Biochemist: The target is a DUF2283 domain-containing protein from the Asgard group, possibly just one domain of it: MAKKLYLEYDENASQFREVSSNPDPGCIVAELDEQAEKLTLTVPHDKGMVTKRKAERLARGITRSGHLFNDGGRRGRGYTLEIQGEGGRMPDRLRSSPREVY

The starting nanobody, numbered sequentially, is: QVQLAETGGGLVQPGGARTLSCAASESISSFDAMGWYRQAPGKPRELVAEIDIDGYIIYGDSLKGRFTISRDNAANTVNLQMNNLAPEDTALYYCNAERYYGSYAVQYWGQGTQVTVSS

Predicted complex (target, then binder):
């Protein structure tokens, strides 16, 4: 069974926190797909540019160093980073830029 | 223990220029991001500029393109060039550095250097 893991960005603490399910709309969320080795960062359009860029930097940090999850597993290192809600008009299902690795 | 030391503050006339420097006790390449914040009396601290290890830069919204951040690896400093200074730029300017541990960052702060724009 493919497992997706979710981290929610806490703007006040400048960190992602593990959550048990995909947060409600309006949250900044990093979804880790272990099968695809992909981290998808979703940033709602109403977030300011500073918040967006800091979340993007931490998401890139996860793809470089991984995140230690509560079960003791470190995941995310080497994953492809995909950012949704960034100012482009590309439909999510058609985003195909796997070579952008930070 | 990480230490950040700001220099370059002081009194400057309106329209003037000033460069702030932040020296770090460790290699600046060991941080994932470094930058400058400022705080005027009675106001919240605000981002001025930040540069990450990949060279990606964020500027605060109110700077009107007057400030430039740069990294000098040889001097081990992060510098803020401020031009066309106005009284609203008067503030205590803080150096900040971040080190990322996957999903979170640890922040380090300098003590601040005062920039005063007046007469």
């Amino acid at each position: 069974m493919a497992k997706k893991l979710y981290l929610e960005y806490d703007e006040n603490a400048s960190q992602f926190r593990e959550v048990s399910s995909n947060p409600d709309p309006g949250c900044i969320v990093a979804e880790l797909d272990e099968q695809a080795e992909k981290l998808t960062l979703t940033v709602p359009h109403d977030k300011g540019m500073v918040t967006k860029r800091k979340a993007e930097r931490l998401a890139r940090g996860i793809t470089r160093s991984g995140h230690l999850f509560n079960d003791g597993g470190r995941r995310g290192r080497g994953y492809t980073l995909e950012i949704q809600g960034e100012g482009g008009r590309m439909p999510d299902r058609l985003r195909s830029s796997p070579r952008e690795v930070y | 223990q990480v230490q950040l030391a700001e220099t370059g503050g002081g009194l400057v006339q309106p329209g003037g220029a000033r460069t702030l420097s932040c020296a770090a006790s460790e290699s600046i390449s060991s941080f994932d991001a470094m930058g400058w914040y400022r705080q005027a009396p009675g106001k919240p601290r605000e981002l001025v500029a930040e540069i990450d290890i990949d060279g990606y830069i964020i500027y605060g919204d109110s700077l009107k393109g007057r400030f430039t951040i740069s990294r000098d690896n040889a001097a081990n400093t992060v510098n803020l060039q401020m031009n066309n200074l106005a009284p609203e730029d008067t503030a205590l300017y803080y150096c900040n550095a971040e080190r990322y541990y996957g999903s979170y960052a640890v922040q380090y702060w300098g003590q601040g250097t005062q920039v005063t724009v007046s007469s």

Structural biologist: All structures and binding outcomes here are computed, with no affinity measurements behind them.

Biochemist: The first trial is Y104S, in the binder's CDR3. What does the tyrosine touch?

Structural biologist: That is unknown, since the starting design has no reliable placement on the target. The swap leaves predicted binding about level, and the placement stays uncertain.

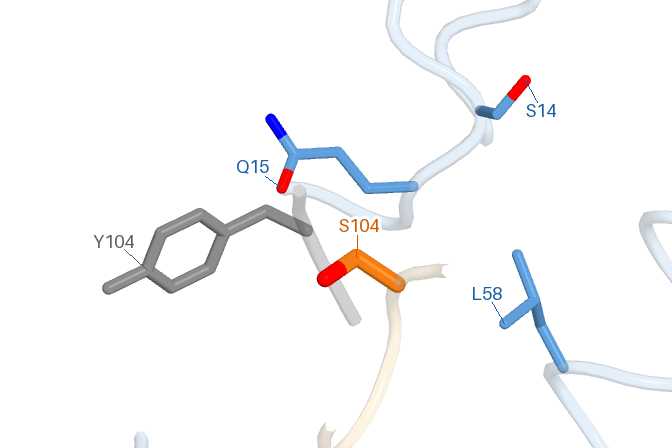
Y104S near the target's Ser14, Gln15 and Leu58, with old side chains gray, new ones orange and target residues blue. The close-ups each come from a single predicted structure, whose polar contacts are dashed; the text counts only contacts that most of the models share.

Biochemist: What about Y56F+Y101G+Q107K, across CDR2 and CDR3?

Structural biologist: None of these has a known partner. The calculation finds little difference and still cannot place the binder.

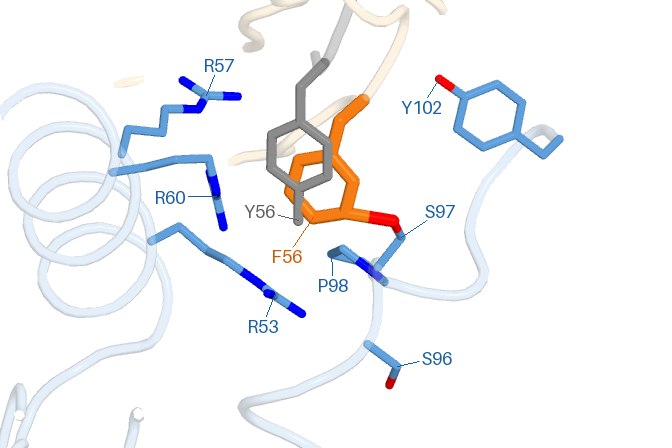
Y56F with the target's Arg53, Arg57 and Arg60.

Biochemist: And D54Q, removing a negative charge from CDR2?

Structural biologist: The aspartate's contacts are likewise unknown. Predicted binding hardly moves, and no dependable pose appears.

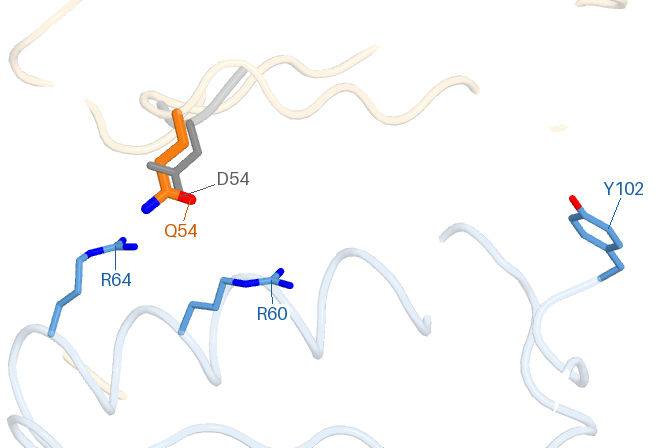
D54Q with the target's Arg60, Arg64 and Tyr102.

Biochemist: D54N+I58F takes away that charge and adds a ring to the same loop.

Structural biologist: Neither original residue has established contacts. The pair is disfavored by the calculation, with no trustworthy pose to explain why.

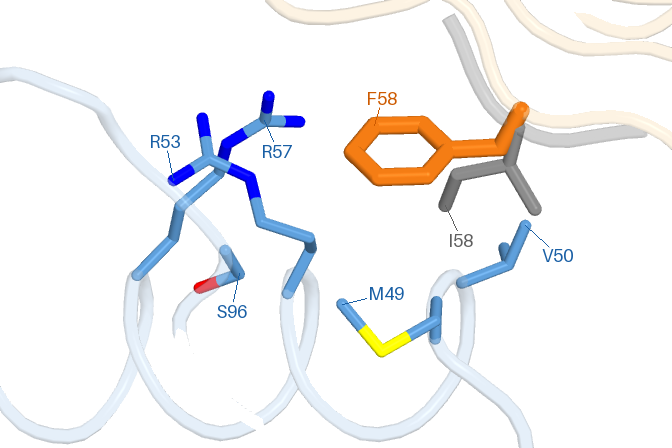
I58F overlaid near the target's Met49, Val50 and Arg53.

Biochemist: How does I53T+Y56F+E98R fare?

Structural biologist: It alters two CDR2 residues and reverses a CDR3 charge, all without known partners. It comes out behind in the prediction and remains unplaced.

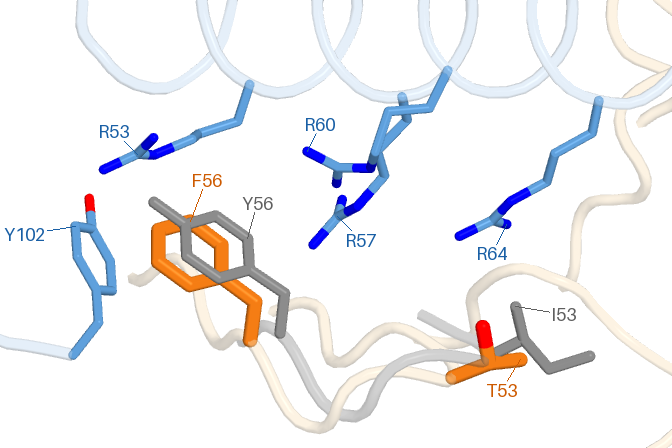
Y56F and I53T with the target's Arg53, Arg57 and Arg60.

Biochemist: And that reversal within Y56W+E98R+Y104M?

Structural biologist: Again there are no starting contacts to consult. This is expected to be a weaker binder, still without a settled pose. Both variants carrying E98R fall behind, but neither isolates it. The starting sequence remains the working design.

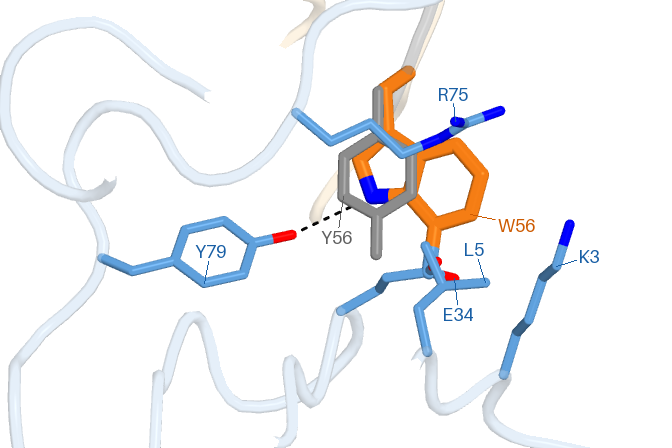
Y56W overlaid near the target's Lys3, Leu5 and Tyr79.

Biochemist: Next is Y100D+Y104S+A105L, all in CDR3.

Structural biologist: The two tyrosines and the alanine have no assignable contacts. This trial is predicted to strengthen binding greatly and becomes the working design, now with a credible pose. The binder's Asp100 forms a salt bridge with the target's Arg57 and rests against Leu58. Its Ser104 meets the target's Gln15. Its Leu105 makes a backbone hydrogen bond with the target's Ser14 and nestles against Lys54 and Leu58.

Charge pairing and hydrophobic packing probably anchor the loop together. Y104S did little alone, but the credit cannot be divided further.

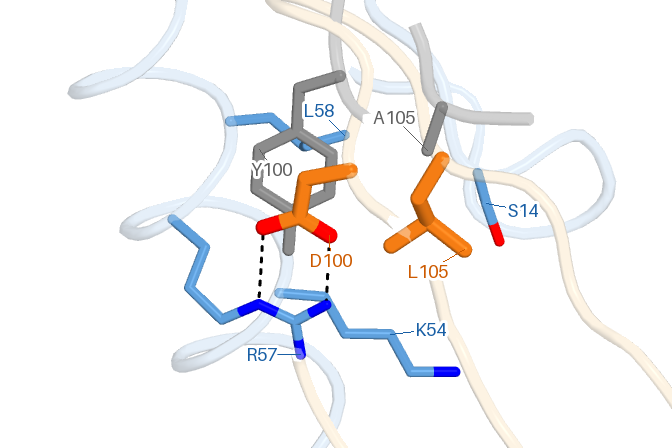
A105L and Y100D with the target's Ser14, Lys54, Arg57 and Leu58.

Biochemist: From there, what does I58G+E98D+G102S do?

Structural biologist: The binder's Ile58 lies against the target's Met49, Val50 and Arg53. Its Glu98 pairs with the target's Lys54 and Arg57, and its Gly102 grazes the helix from Leu58 to Ser65. The variant scores far below the working design and loses its reliable pose. Stripped hydrophobic contact, a shorter acid or crowding at the glycine could each contribute.

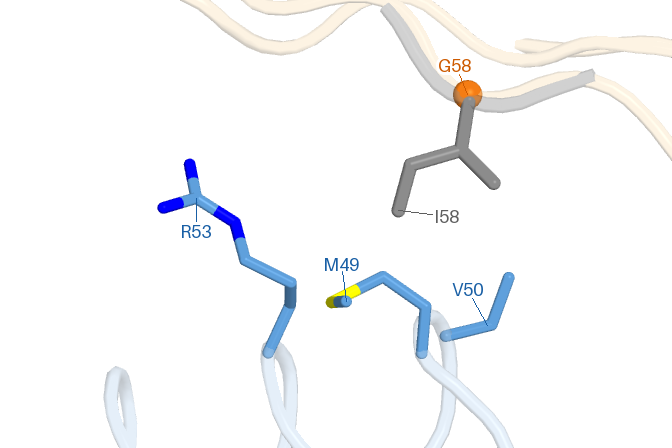
I58G overlaid near the target's Met49, Val50 and Arg53.

Biochemist: What about Y56T+G102N+S103E?

Structural biologist: Besides that glycine, this replaces the binder's Tyr56, which leans on the target's Arg53, and its Ser103. The serine hydrogen-bonds to the target's Phe16, backbone to backbone, and to His67, while touching Ile62.

The calculation strongly disfavors the combination. The binder shifts, its Thr56 only brushes the target's Arg53, and its Asn102 finds no steady partner. Its Glu103 keeps a bond to the target's His67 and pairs with Arg74, but loses the backbone bond. The binder's Glu50 also replaces Asp100 in pairing with the target's Arg57. New salt bridges apparently cannot compensate for a displaced CDR3.

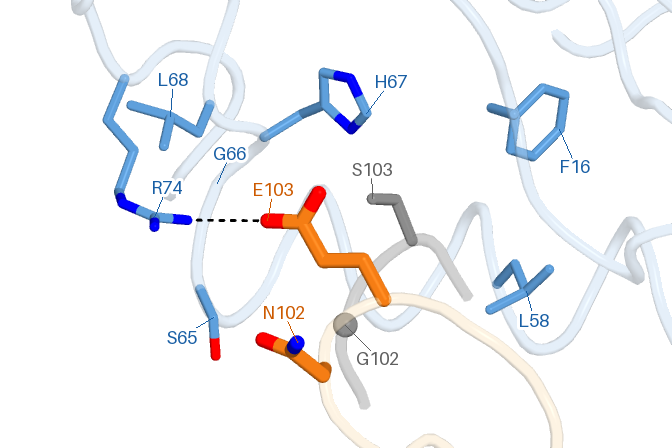
S103E and G102N with the target's Phe16, His67 and Arg74.

Biochemist: And D32K+L105V?

Structural biologist: The binder's Asp32, in CDR1, skims the target's Arg57, while its Leu105 sits against the target's Ser14, Lys54 and Leu58. Predicted binding weakens sharply, and the placement becomes uncertain. Lysine may be repelled by the arginine, and valine may be too short to fill the leucine's space.

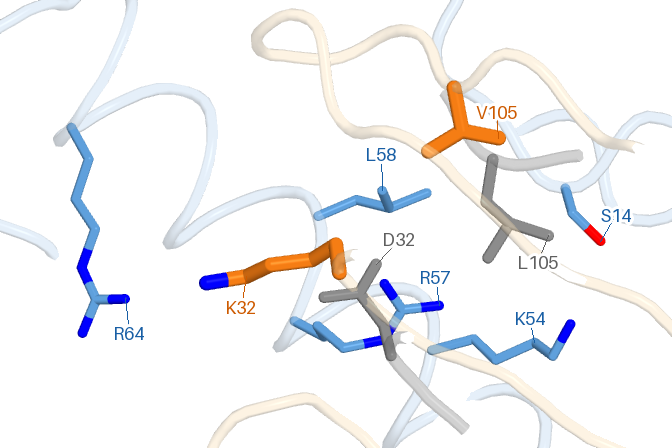
L105V and D32K with the target's Ser14, Lys54, Arg57 and Leu58.

Biochemist: E98D+Q107D puts two aspartates in CDR3.

Structural biologist: The binder's Glu98 bridges the target's Lys54 and Arg57, and its Gln107 just reaches that lysine. This comes out far behind in the prediction. The binder's Asp98 keeps the salt bridges and Asp107 contacts the lysine, but the pose moves, pulling its Asp52 and Tyr56 off the target's Arg53. The shorter acid may drag the binder out of position, though either swap could be responsible.

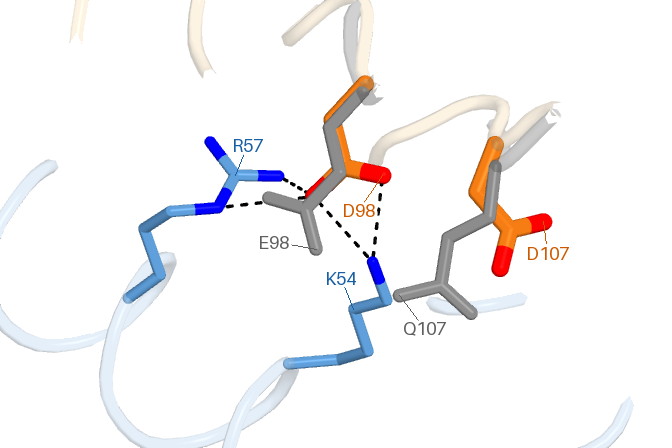
E98D and Q107D overlaid near the target's Lys54 and Arg57.

Biochemist: How about D100Y+G102I+S103H?

Structural biologist: The binder's Asp100 pairs with the target's Arg57, its Gly102 skirts the helix, and its Ser103 bonds to the target's Phe16 and His67. A much weaker binder is expected, with no dependable pose. Tyrosine cannot form the salt bridge, and the added bulk probably crowds a close-fitting loop.

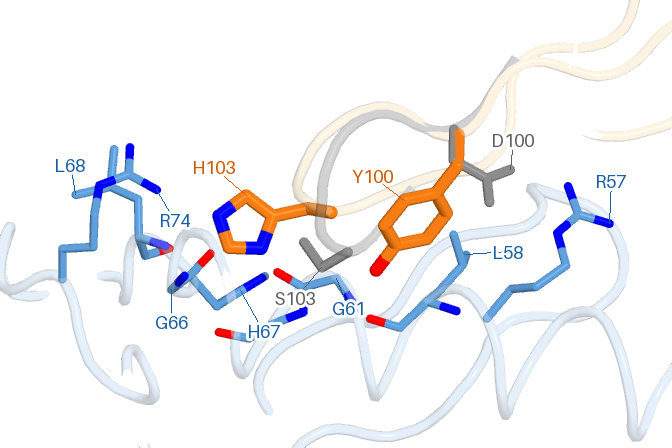
S103H and D100Y overlaid near the target's Arg57, Ile62 and His67.

Biochemist: What happens with A33Q+D52E, in CDR1 and CDR2?

Structural biologist: The binder's Ala33 lightly touches the target's Arg57, and its Asp52 forms a salt bridge with the target's Arg53. The pair is favored by the calculation and becomes the working design. The binder's Glu52 keeps the bridge and now lies against the arginine, while Gln33 remains a glancing contact. The binder's Leu47 loses the target's Val50, and its Ile58 loses the target's Arg53. Glutamate's extra reach plausibly helps, though the swaps are not separated.

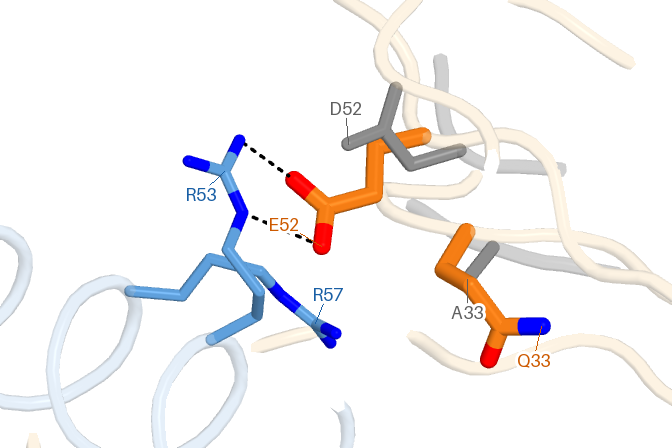
D52E and A33Q with the target's Arg53 and Arg57.

Biochemist: And E50T alone, in CDR2?

Structural biologist: The binder's Glu50 has only faint contact with the target's Val50. The swap is predicted to strengthen binding and is carried forward. Threonine touches the valine just as faintly, but the binder's Gln33 gains a hydrogen bond to the target's Arg57, and its framework Leu47 regains the valine. A smaller, uncharged residue beside this hydrophobic patch may let its neighbors settle.

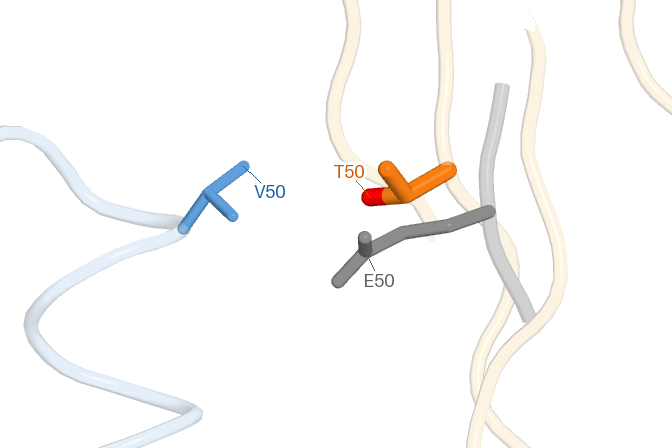
E50T with the target's Val50.

Biochemist: I58V trims one carbon.

Structural biologist: The binder's Ile58 covers the target's Met49 and Val50. The prediction is essentially a tie, so isoleucine stays. Valine keeps those contacts despite a shifted pose, suggesting some tolerance in side-chain size.

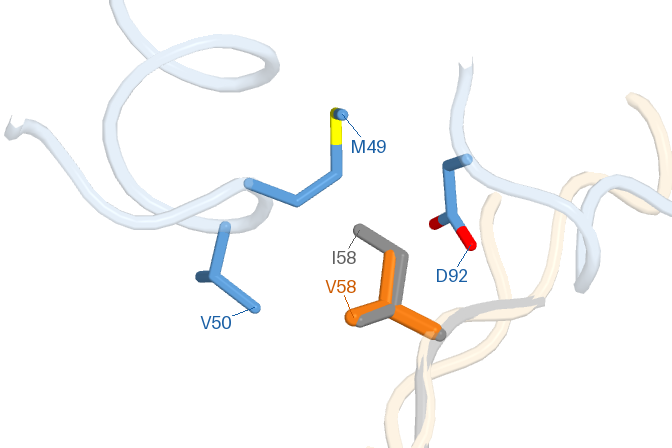
I58V overlaid near the target's Met49 and Val50.

Biochemist: What about Y56I+L105Y?

Structural biologist: The binder's Tyr56 rests on the target's Arg53, and its Leu105 lies between the target's Ser14, Lys54 and Leu58. The variant scores far below the working design and cannot be reliably placed. Isoleucine lacks a flat ring to lay against arginine, and tyrosine may overfill the leucine's niche. Either could account for it.

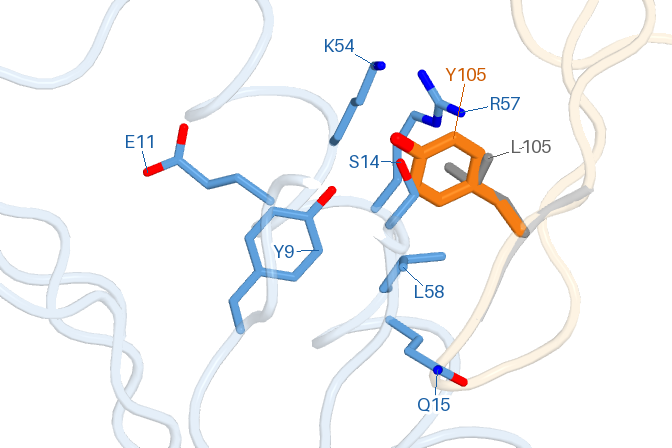
L105Y overlaid near the target's Ser14, Lys54 and Leu58.

Biochemist: And S103T, adding a methyl group?

Structural biologist: The binder's Ser103 bonds to the target's Phe16 backbone and His67, and touches Ile62. The swap is predicted to weaken binding greatly. Threonine keeps the backbone bond and the packing but loses the hydrogen bond to the histidine. The methyl probably turns the hydroxyl away in a tight space.

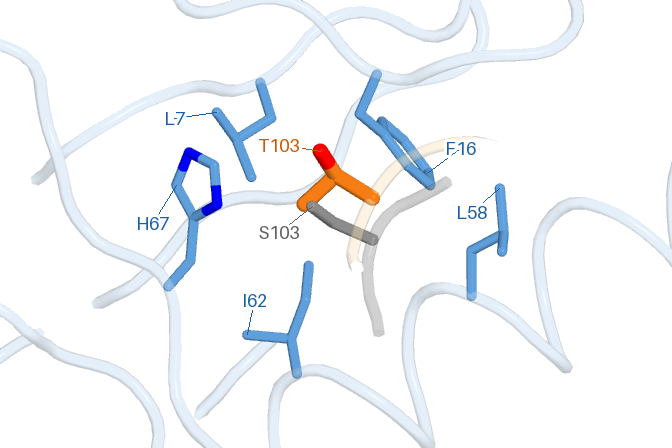
S103T with the target's Phe16, Ile62 and His67.

Biochemist: Which design is best overall?

Structural biologist: The one carrying A33Q+E50T+D52E+Y100D+Y104S+A105L, which has a well-defined modelled interface and is expected to bind far more strongly than the start: QVQLAETGGGLVQPGGARTLSCAASESISSFDQMGWYRQAPGKPRELVATIEIDGYIIYGDSLKGRFTISRDNAANTVNLQMNNLAPEDTALYYCNAERDYGSSLVQYWGQGTQVTVSS

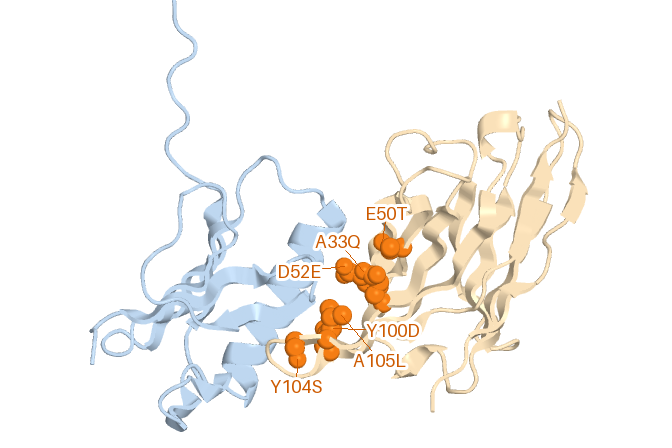
The final complex, with the target pale blue, the binder pale orange and side chains that differ from the start as orange spheres.

Biochemist: So what does this target want from a binder?

Structural biologist: The predictions favor acids facing its basic helix. The binder's Glu52 and Asp54 pair with the target's Arg53, its Glu98 with Lys54 and Arg57, and its Asp100 with Arg57. The binder's Tyr56 and Gln33 support this with a ring against the first arginine and a hydrogen bond to the second.

They also favor a closely fitted CDR3. The binder's Ser103 and Leu105 make backbone bonds to the target's strand at Phe16 and Ser14, with Ser104 against the target's Gln15. Serine at binder position 103 also bonds to the target's His67, and leucine at 105 covers the target's Leu58. The target's Met49 and Val50 suit isoleucine or valine at binder position 58, helped by the binder's Leu47 and an uncharged threonine at 50.

The clearest thing to avoid is enlarging the binder's Ser103. Replacing its Gly102, Tyr56 or Leu105, shortening its Glu98, or adding positive charge opposite the basic helix also looks unfavorable, though those swaps appear only in combinations.